# Swap by swap: a minibinder for an Arcicella protein

The target is a putative radical SAM superfamily protein from Arcicella.

Target sequence: MSNLFLYIQVRNHRNNITYNNESIDFVKKTKPSVIVYDIDNHSDNLTFHYANKLIKESEKVFVLLDVEEDSSLKQLMALLNNLLDKSDSLKLAIKGNNKQLEKVISILDYQKIKENTHEIDILETILREFL

Starting minibinder: SKKEEFEKALELAADFFELEEEALDIVINGEGYSPEEKAETFDKAYDFNGLAQVILNYAKKLLQ

Structure prediction before any mutation:
């Protein structure tokens, strides 16, 4: 049973989805035993199905949410349910601001990534202490 | 405590249901809104309902 790093982009428009991902590359290079997967709120049903499968099959899950305000969460609802089922086996970090999403994840321990902190620093700690 | 977490979850779910109701009122009864604005507001209501359901599912697990 492997651990999972799940990178989730939440964007207002599909055109705002970024495809270069230093965080994914960093995790793959630093700890190859960790399964790495990325999705966004505009991903198709098959992509969400596979992400939910990885969440269920993984021992520990770290999620990095890269979000914009006022973005639709539609297909993320089922994924959020499966993440909350992980409970103690889940850690969350959020980059950006989304008031609704932050309210939902506030029922869990989550970490807000501040503007003066590079997300790689967070990943180093997570890979050492959790994943 | 699990009791405190449960009560907080119920309050949060109630807040999201209230937001859904307010958004649906705009869709149904709102004046001065374009069809595009009403469609966007309907999507927000759908999201509020979904978020409330996610939180209720979590609260249900706290009872187990």

Every structure and binding outcome here is a computer model's prediction, not a measurement.

## Round 1: isoleucine 55 to methionine

Changing isoleucine 55 to methionine, in the binder's second helix, is predicted to improve binding. Ile55 rests against the target's Val104, while Met55 reaches both Val104 and Ile107. The longer, more flexible side chain probably covers this hydrophobic patch better. Elsewhere, binder Asp47 gains a hydrogen bond to target Ser72, and binder Leu51 slips off Val104. The swap is carried forward.

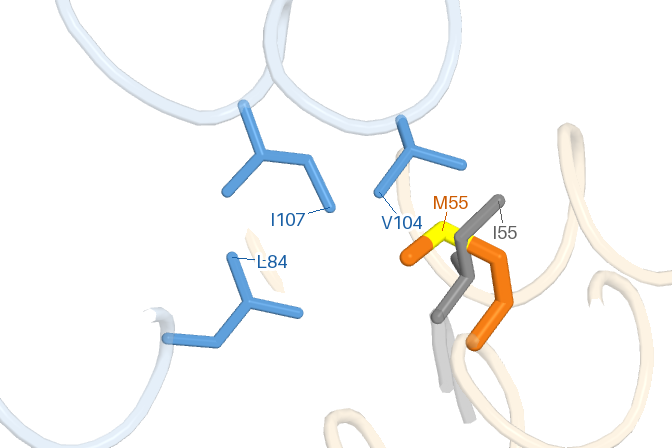
Isoleucine 55 to methionine, with the old side chain in gray, the new one in orange, and target residues Leu84, Val104 and Ile107 in blue. These views use one predicted model apiece and draw its polar contacts as dashes; the text goes by what most predictions agree on, which may be fewer bonds.

## Round 2: tyrosine 58 to phenylalanine

Swapping tyrosine 58 to phenylalanine ranks far lower than the best design so far. The binder's Tyr58, a turn further along the second helix, lies against target Leu84 and Ile107. Phenylalanine lacks only the hydroxyl, yet the variant cannot be placed reliably on the target, so there are no new contacts to explain the drop. Tyr58 stays.

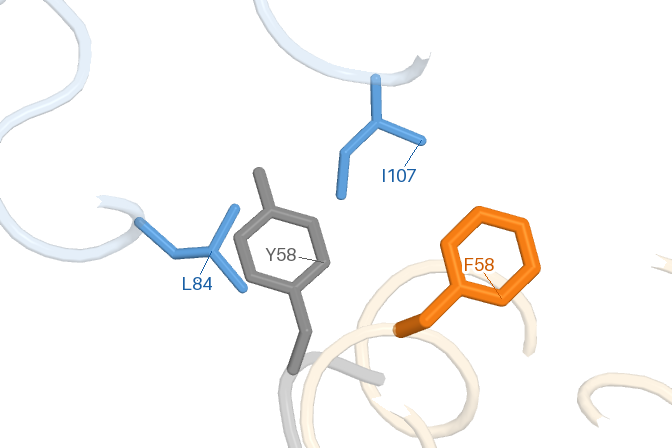
Tyrosine 58 to phenylalanine, beside target Leu84 and Ile107.

## Round 3: valine 54 to glycine

Valine 54 to glycine brings a large predicted loss. In the best design so far, this second-helix valine meets target Met77 and Asn81; with glycine, no dependable binding arrangement emerges. Removing the side chain probably leaves a gap, and glycine's flexibility may also loosen the helix. The swap is dropped.

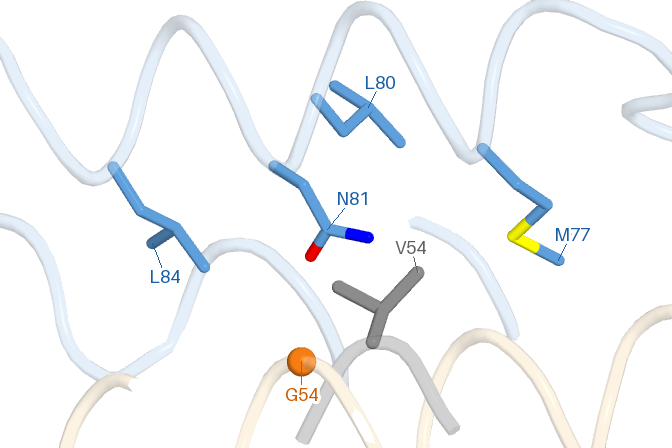
Valine 54 to glycine, with target Met77, Leu80, Asn81 and Leu84.

## Round 4: phenylalanine 16 to valine

In the binder's first helix, phenylalanine 16 to valine is predicted to impair binding severely. The Phe16 ring spans target Gln100, Lys103 and Val104, whereas the valine variant has no convincing fit to the target. Valine is hydrophobic too, but seems too short to do the ring's job. Phe16 is retained.

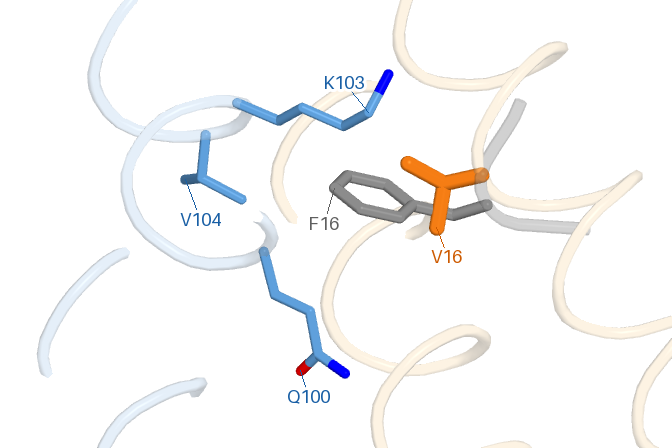
Phenylalanine 16 to valine, facing target Gln100, Lys103 and Val104.

## Round 5: tyrosine 46 to glutamine

Swapping tyrosine 46 to glutamine, in the second helix, gives a large predicted gain. Tyr46 has no consistent contact with the target, and Gln46 only grazes target Lys74, so the local contacts hardly account for the result.

Further away, binder Lys8 now settles against target Ser106 and hydrogen bonds to its backbone, while binder Asp47 lets go of target Ser72 and Met77. Replacing a bulky ring with a flexible polar group may let the whole binder sit a little differently. Gln46 joins Met55 in the best design so far.

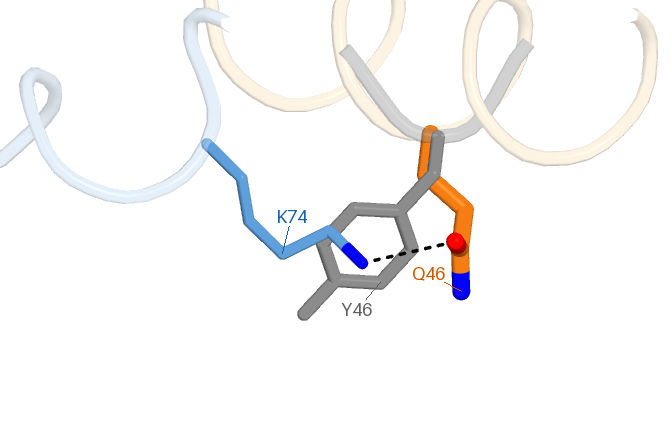
Tyrosine 46 to glutamine, near target Lys74.

## Round 6: tyrosine 58 to phenylalanine

Tried with Gln46 now in the binder, tyrosine 58 to phenylalanine is predicted to be neutral. Phe58 touches target Leu84 and Ile107 just as Tyr58 does, suggesting that the ring is enough in this setting. The same swap ranks far lower in round 2, a reminder that an outcome can depend on the rest of the sequence. The design keeps Tyr58.

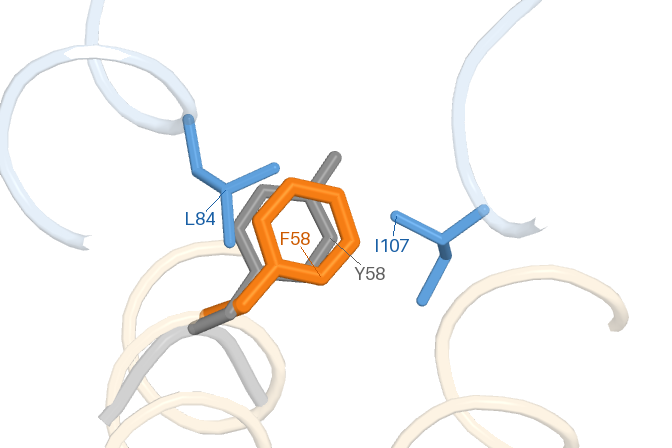
Tyrosine 58 to phenylalanine, shown with target Leu84 and Ile107.

## Round 7: phenylalanine 16 to leucine and leucine 51 to alanine

A variant combining phenylalanine 16 to leucine with leucine 51 to alanine, one swap in each helix, is predicted to bind much worse. Leu16 keeps target Gln100 and Lys103 but misses Val104. Ala51 keeps target Met77 but misses Leu73.

Other contacts shift too. Binder Leu19 picks up target Lys99 and Lys103, and binder Lys44 forms a salt bridge with target Asp70, but the losses include binder Asp47's hydrogen bond to the target's Lys74 backbone. Thinner hydrophobic packing is a plausible cause, though the effects of the two swaps cannot be separated. Neither is kept.

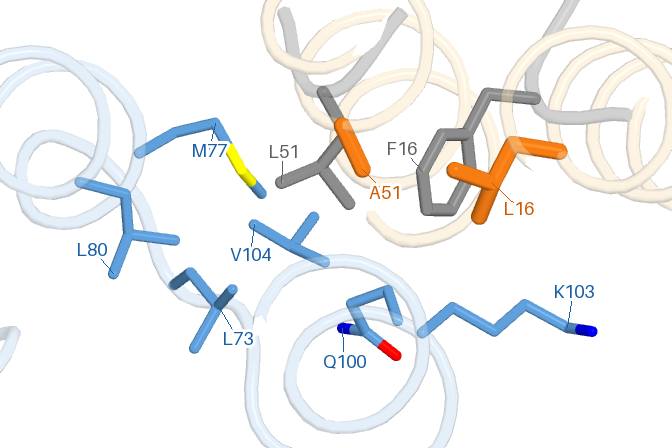
Phenylalanine 16 to leucine and leucine 51 to alanine, with target Leu73, Met77, Leu80, Gln100, Lys103 and Val104.

## Round 8: leucine 24 to methionine

Leucine 24 to methionine leaves the ranking about the same. Neither side chain at this first-helix position makes lasting contact with the target, so exchanging one hydrophobic residue for another probably matters little to the interface. Leu24 remains.

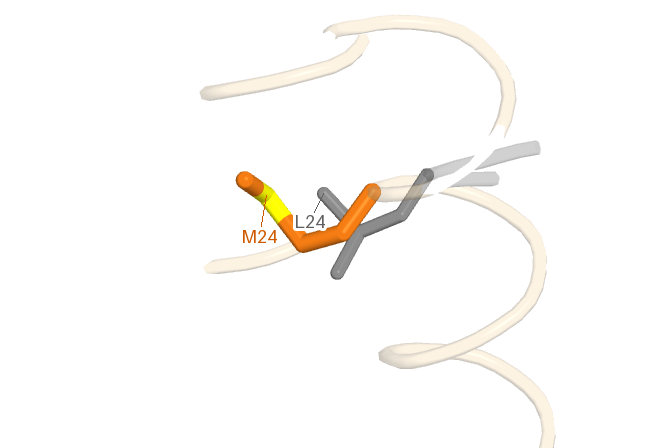
Leucine 24 to methionine, with no target residue close enough to draw.

## Round 9: phenylalanine 16 to threonine

Changing phenylalanine 16 to threonine is predicted to be strongly deleterious. The small, polar Thr16 holds none of the ring's contacts with target Gln100, Lys103 and Val104. The binder's Leu12, Gln46 and Leu51 gain packing against target Ile107, Lys74 and Val104, respectively, but apparently cannot make up for the missing ring. The swap is set aside.

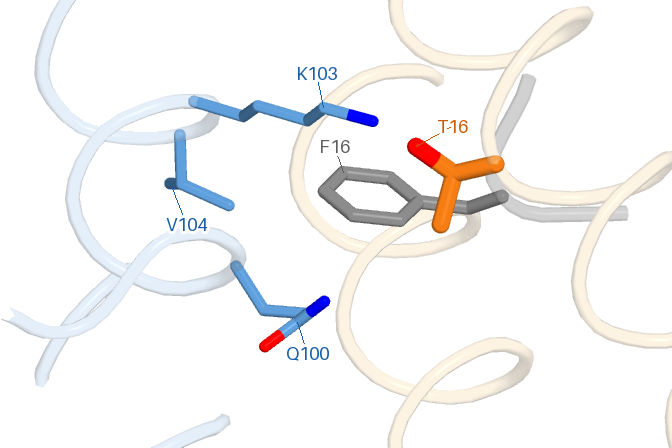
Phenylalanine 16 to threonine, opposite target Gln100, Lys103 and Val104.

## Round 10: glycine 50 to isoleucine

With glycine 50 to isoleucine in its second helix, the binder ranks far lower. Gly50 only brushes target Met77, while Ile50 presses against it. Binder Asp47 also gains contact with Met77, and binder Val54 with target Asn81.

However, Asp47 loses its hydrogen bonds to the backbone of target Leu73 and Lys74, along with its packing against Leu73. The added bulk may wedge the helix away from the target here, at a cost that extra packing does not repay. Gly50 stays.

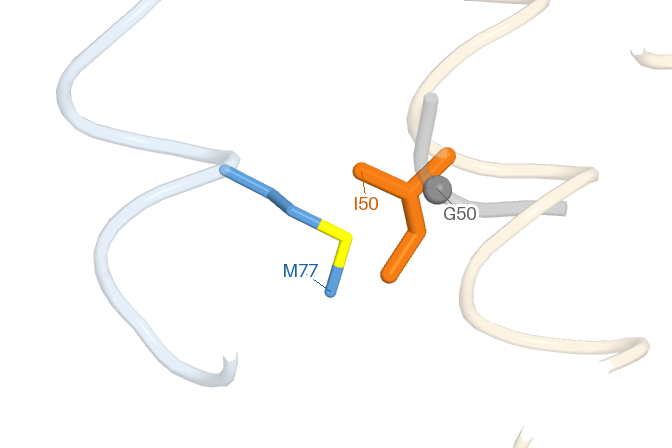
Glycine 50 to isoleucine, next to target Met77.

## Round 11: aspartate 47 to glycine

Aspartate 47 to glycine is predicted to impair binding. From the binder's second helix, Asp47 hydrogen bonds to the backbone of target Leu73 and Lys74, where a loop runs into a helix. Such sites often expose backbone NH groups that suit a carboxylate. Gly47 only skims target Lys74 and Met77, and the missing bonds probably explain the loss. Asp47 is retained.

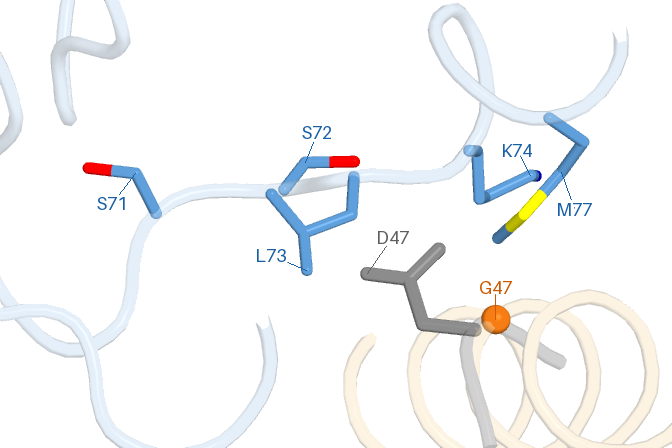
Aspartate 47 to glycine, with target Ser71, Ser72, Leu73, Lys74 and Met77.

## Round 12: valine 54 to lysine

The swap of valine 54 to lysine produces a large predicted loss. Binder Val54 nestles against target Met77 and Leu80, and the lysine variant finds no reliable placement. A long, charged side chain is probably hard to bury among these nonpolar neighbors. Together with the glycine result, this points to a need for a compact hydrophobic residue, and Val54 stays.

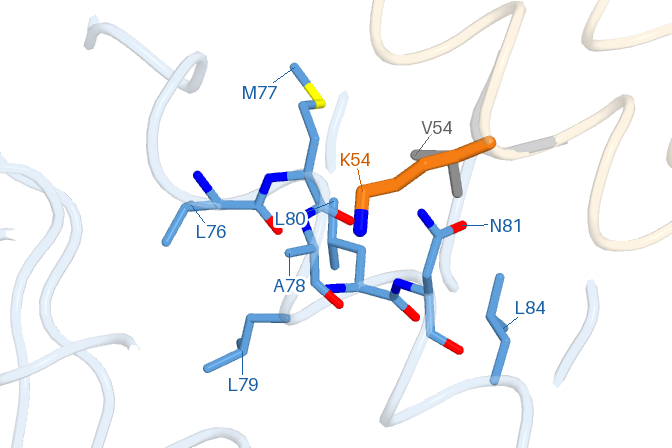
Valine 54 to lysine, overlaid on the earlier design's pose, among target residues including Met77, Leu80, Asn81 and Leu84.

## Round 13: leucine 51 to histidine

After a change from leucine 51 to histidine, the binder is predicted to bind far worse. Leu51 sits against target Leu73 and Met77, while the histidine variant yields no trustworthy complex. A rigid, polar ring is likely a poor match for these greasy side chains. The swap is discarded.

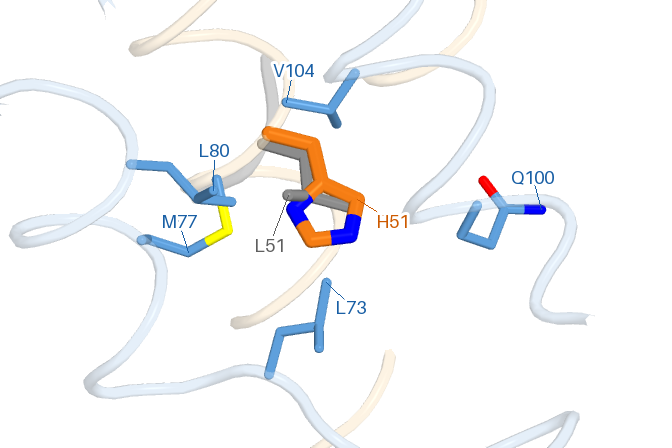
Leucine 51 to histidine, with target Leu73, Met77, Leu80, Gln100 and Val104.

## Round 14: alanine 9 to tyrosine

Alanine 9 to tyrosine, in the first helix, ranks much lower than the best design so far. Ala9 makes only glancing contact with target Ile107, and with tyrosine the binder's position becomes uncertain. There may be no room for a large ring, since a light contact need not mean an empty pocket. Ala9 remains.

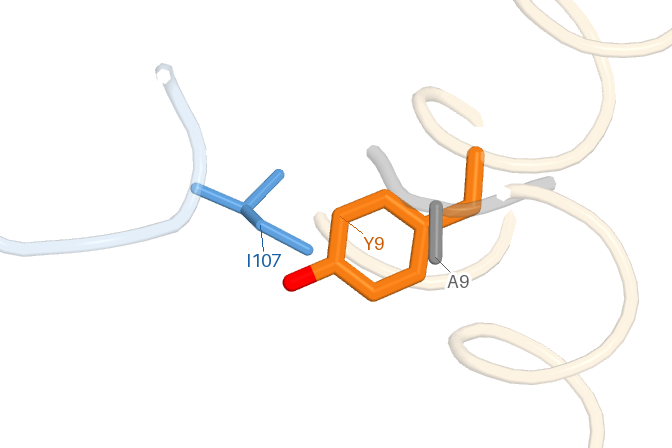
Alanine 9 to tyrosine, near target Ile107.

## Round 15: phenylalanine 16 to asparagine

Swapping phenylalanine 16 to asparagine is predicted to be highly deleterious. Where Phe16 covers target Gln100, Lys103 and Val104, Asn16 just reaches Gln100 and Val104. Binder Leu51 gains contact with Val104, but a short, polar amide seems unable to replace the ring's broad nonpolar face. Phe16 is kept.

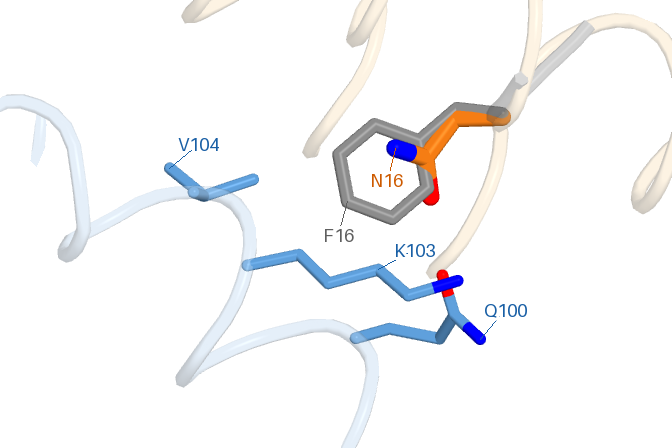
Phenylalanine 16 to asparagine, beside target Gln100, Lys103 and Val104.

## Round 16: glutamate 5 to lysine and leucine 12 to isoleucine

Two first-helix swaps, glutamate 5 to lysine and leucine 12 to isoleucine, are together predicted to be beneficial. Their own contacts hardly change: binder position 5 still grazes target Ile107, and position 12 still leans on target Lys103.

The new feature is a salt bridge from binder Asp15 to that same lysine. A differently branched neighbor or a change in the helix's charge might encourage the pairing, but neither swap is tested alone. Both enter the best design so far.

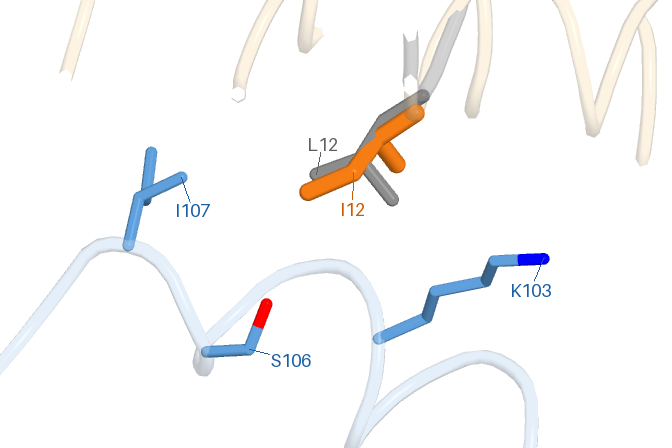
Leucine 12 to isoleucine, with target Lys103, Ser106 and Ile107.

## Round 17: phenylalanine 48 to glutamine

Phenylalanine 48 to glutamine, in the second helix, leaves predicted binding essentially unchanged. Phe48 lies against target Gln100, which Gln48 touches only lightly. This ring appears to contribute much less than the binder's Phe16, although both meet Gln100. The swap is not carried forward.

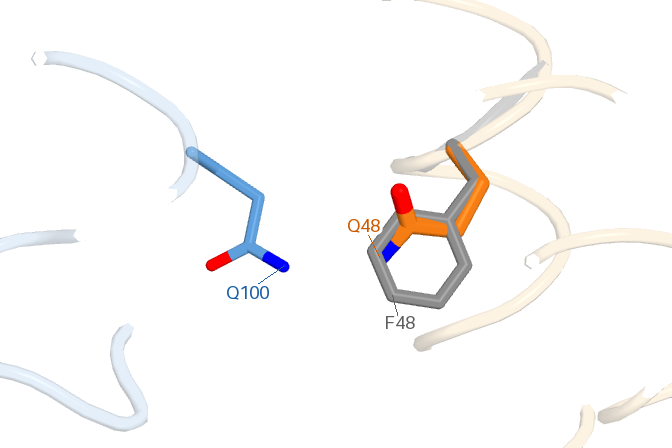
Phenylalanine 48 to glutamine, next to target Gln100.

## Round 18: phenylalanine 16 to asparagine

Repeated on the binder carrying Lys5 and Ile12, phenylalanine 16 to asparagine ranks lower. Asn16 keeps only a faint contact with target Gln100, giving up Lys103 and Val104, and binder Asp15 loses its salt bridge to Lys103. The predicted loss is smaller than in round 15, but again suggests that this surface prefers the ring. Phe16 stays.

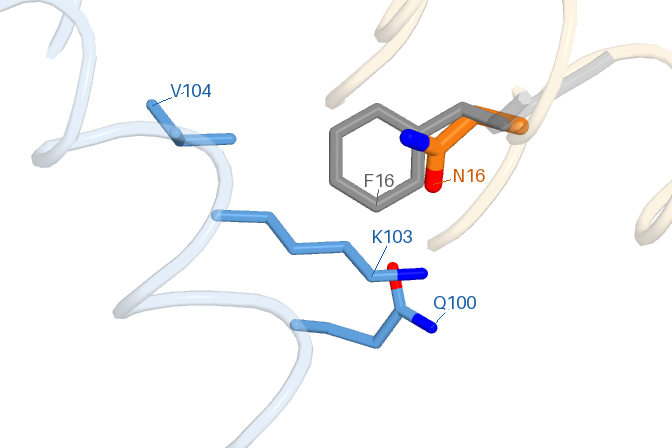
Phenylalanine 16 to asparagine, shown with target Gln100, Lys103 and Val104.

## The resulting design

The best design overall comes from round 16. It carries isoleucine 55 to methionine, tyrosine 46 to glutamine, glutamate 5 to lysine and leucine 12 to isoleucine. It ranks far higher than the start, and its interface is predicted with confidence.

Final sequence: SKKEKFEKALEIAADFFELEEEALDIVINGEGYSPEEKAETFDKAQDFNGLAQVMLNYAKKLLQ

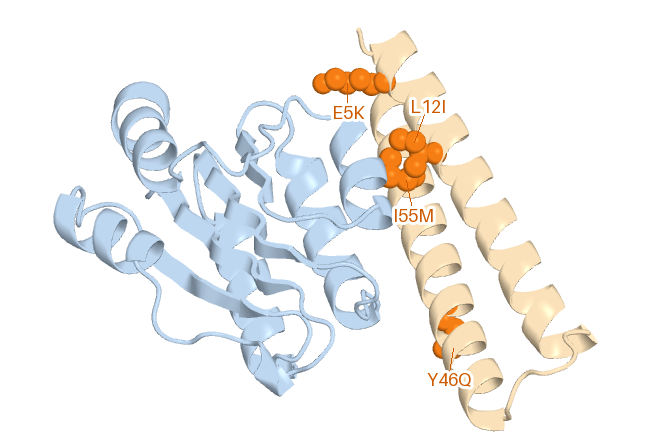
The whole final complex, with the target in pale blue, the binder in pale orange, and side chains that differ from the start as orange spheres.

## What this target wants from a binder

The predictions favor a hydrophobic center built from both binder helices. Binder position 16 wants a large ring across target Gln100, Lys103 and Val104, as every variant with a smaller residue there ranks lower. Binder Leu51 and Val54 supply nonpolar side chains for the patch formed by target Leu73, Met77 and Leu80, and binder Met55 has the length to span target Val104 and Ile107. An aromatic residue at binder position 58 covers target Leu84 and Ile107, with tyrosine the safer choice.

Polar contacts surround that center. The binder's Asp47 hydrogen bonds to the backbone of target Leu73 and Lys74, its Lys8 to the backbone of target Ser106, and its Asn57 to target Asn81. Binder Asp15, Asp43 and Lys61 form salt bridges with target Lys103, Lys74 and Asp85, respectively. Of these binder residues, only Asp47 is tested directly. The predictions also prefer glutamine to tyrosine at binder position 46 and favor Lys5 with Ile12 as a pair, while positions 24 and 48 tolerate the swaps tried.

For predicted binding, the changes to avoid in the binder are shrinking Phe16, stripping the side chain from Asp47 or Val54, putting polar or charged groups at positions 51 and 54, and adding bulk at Ala9 or Gly50.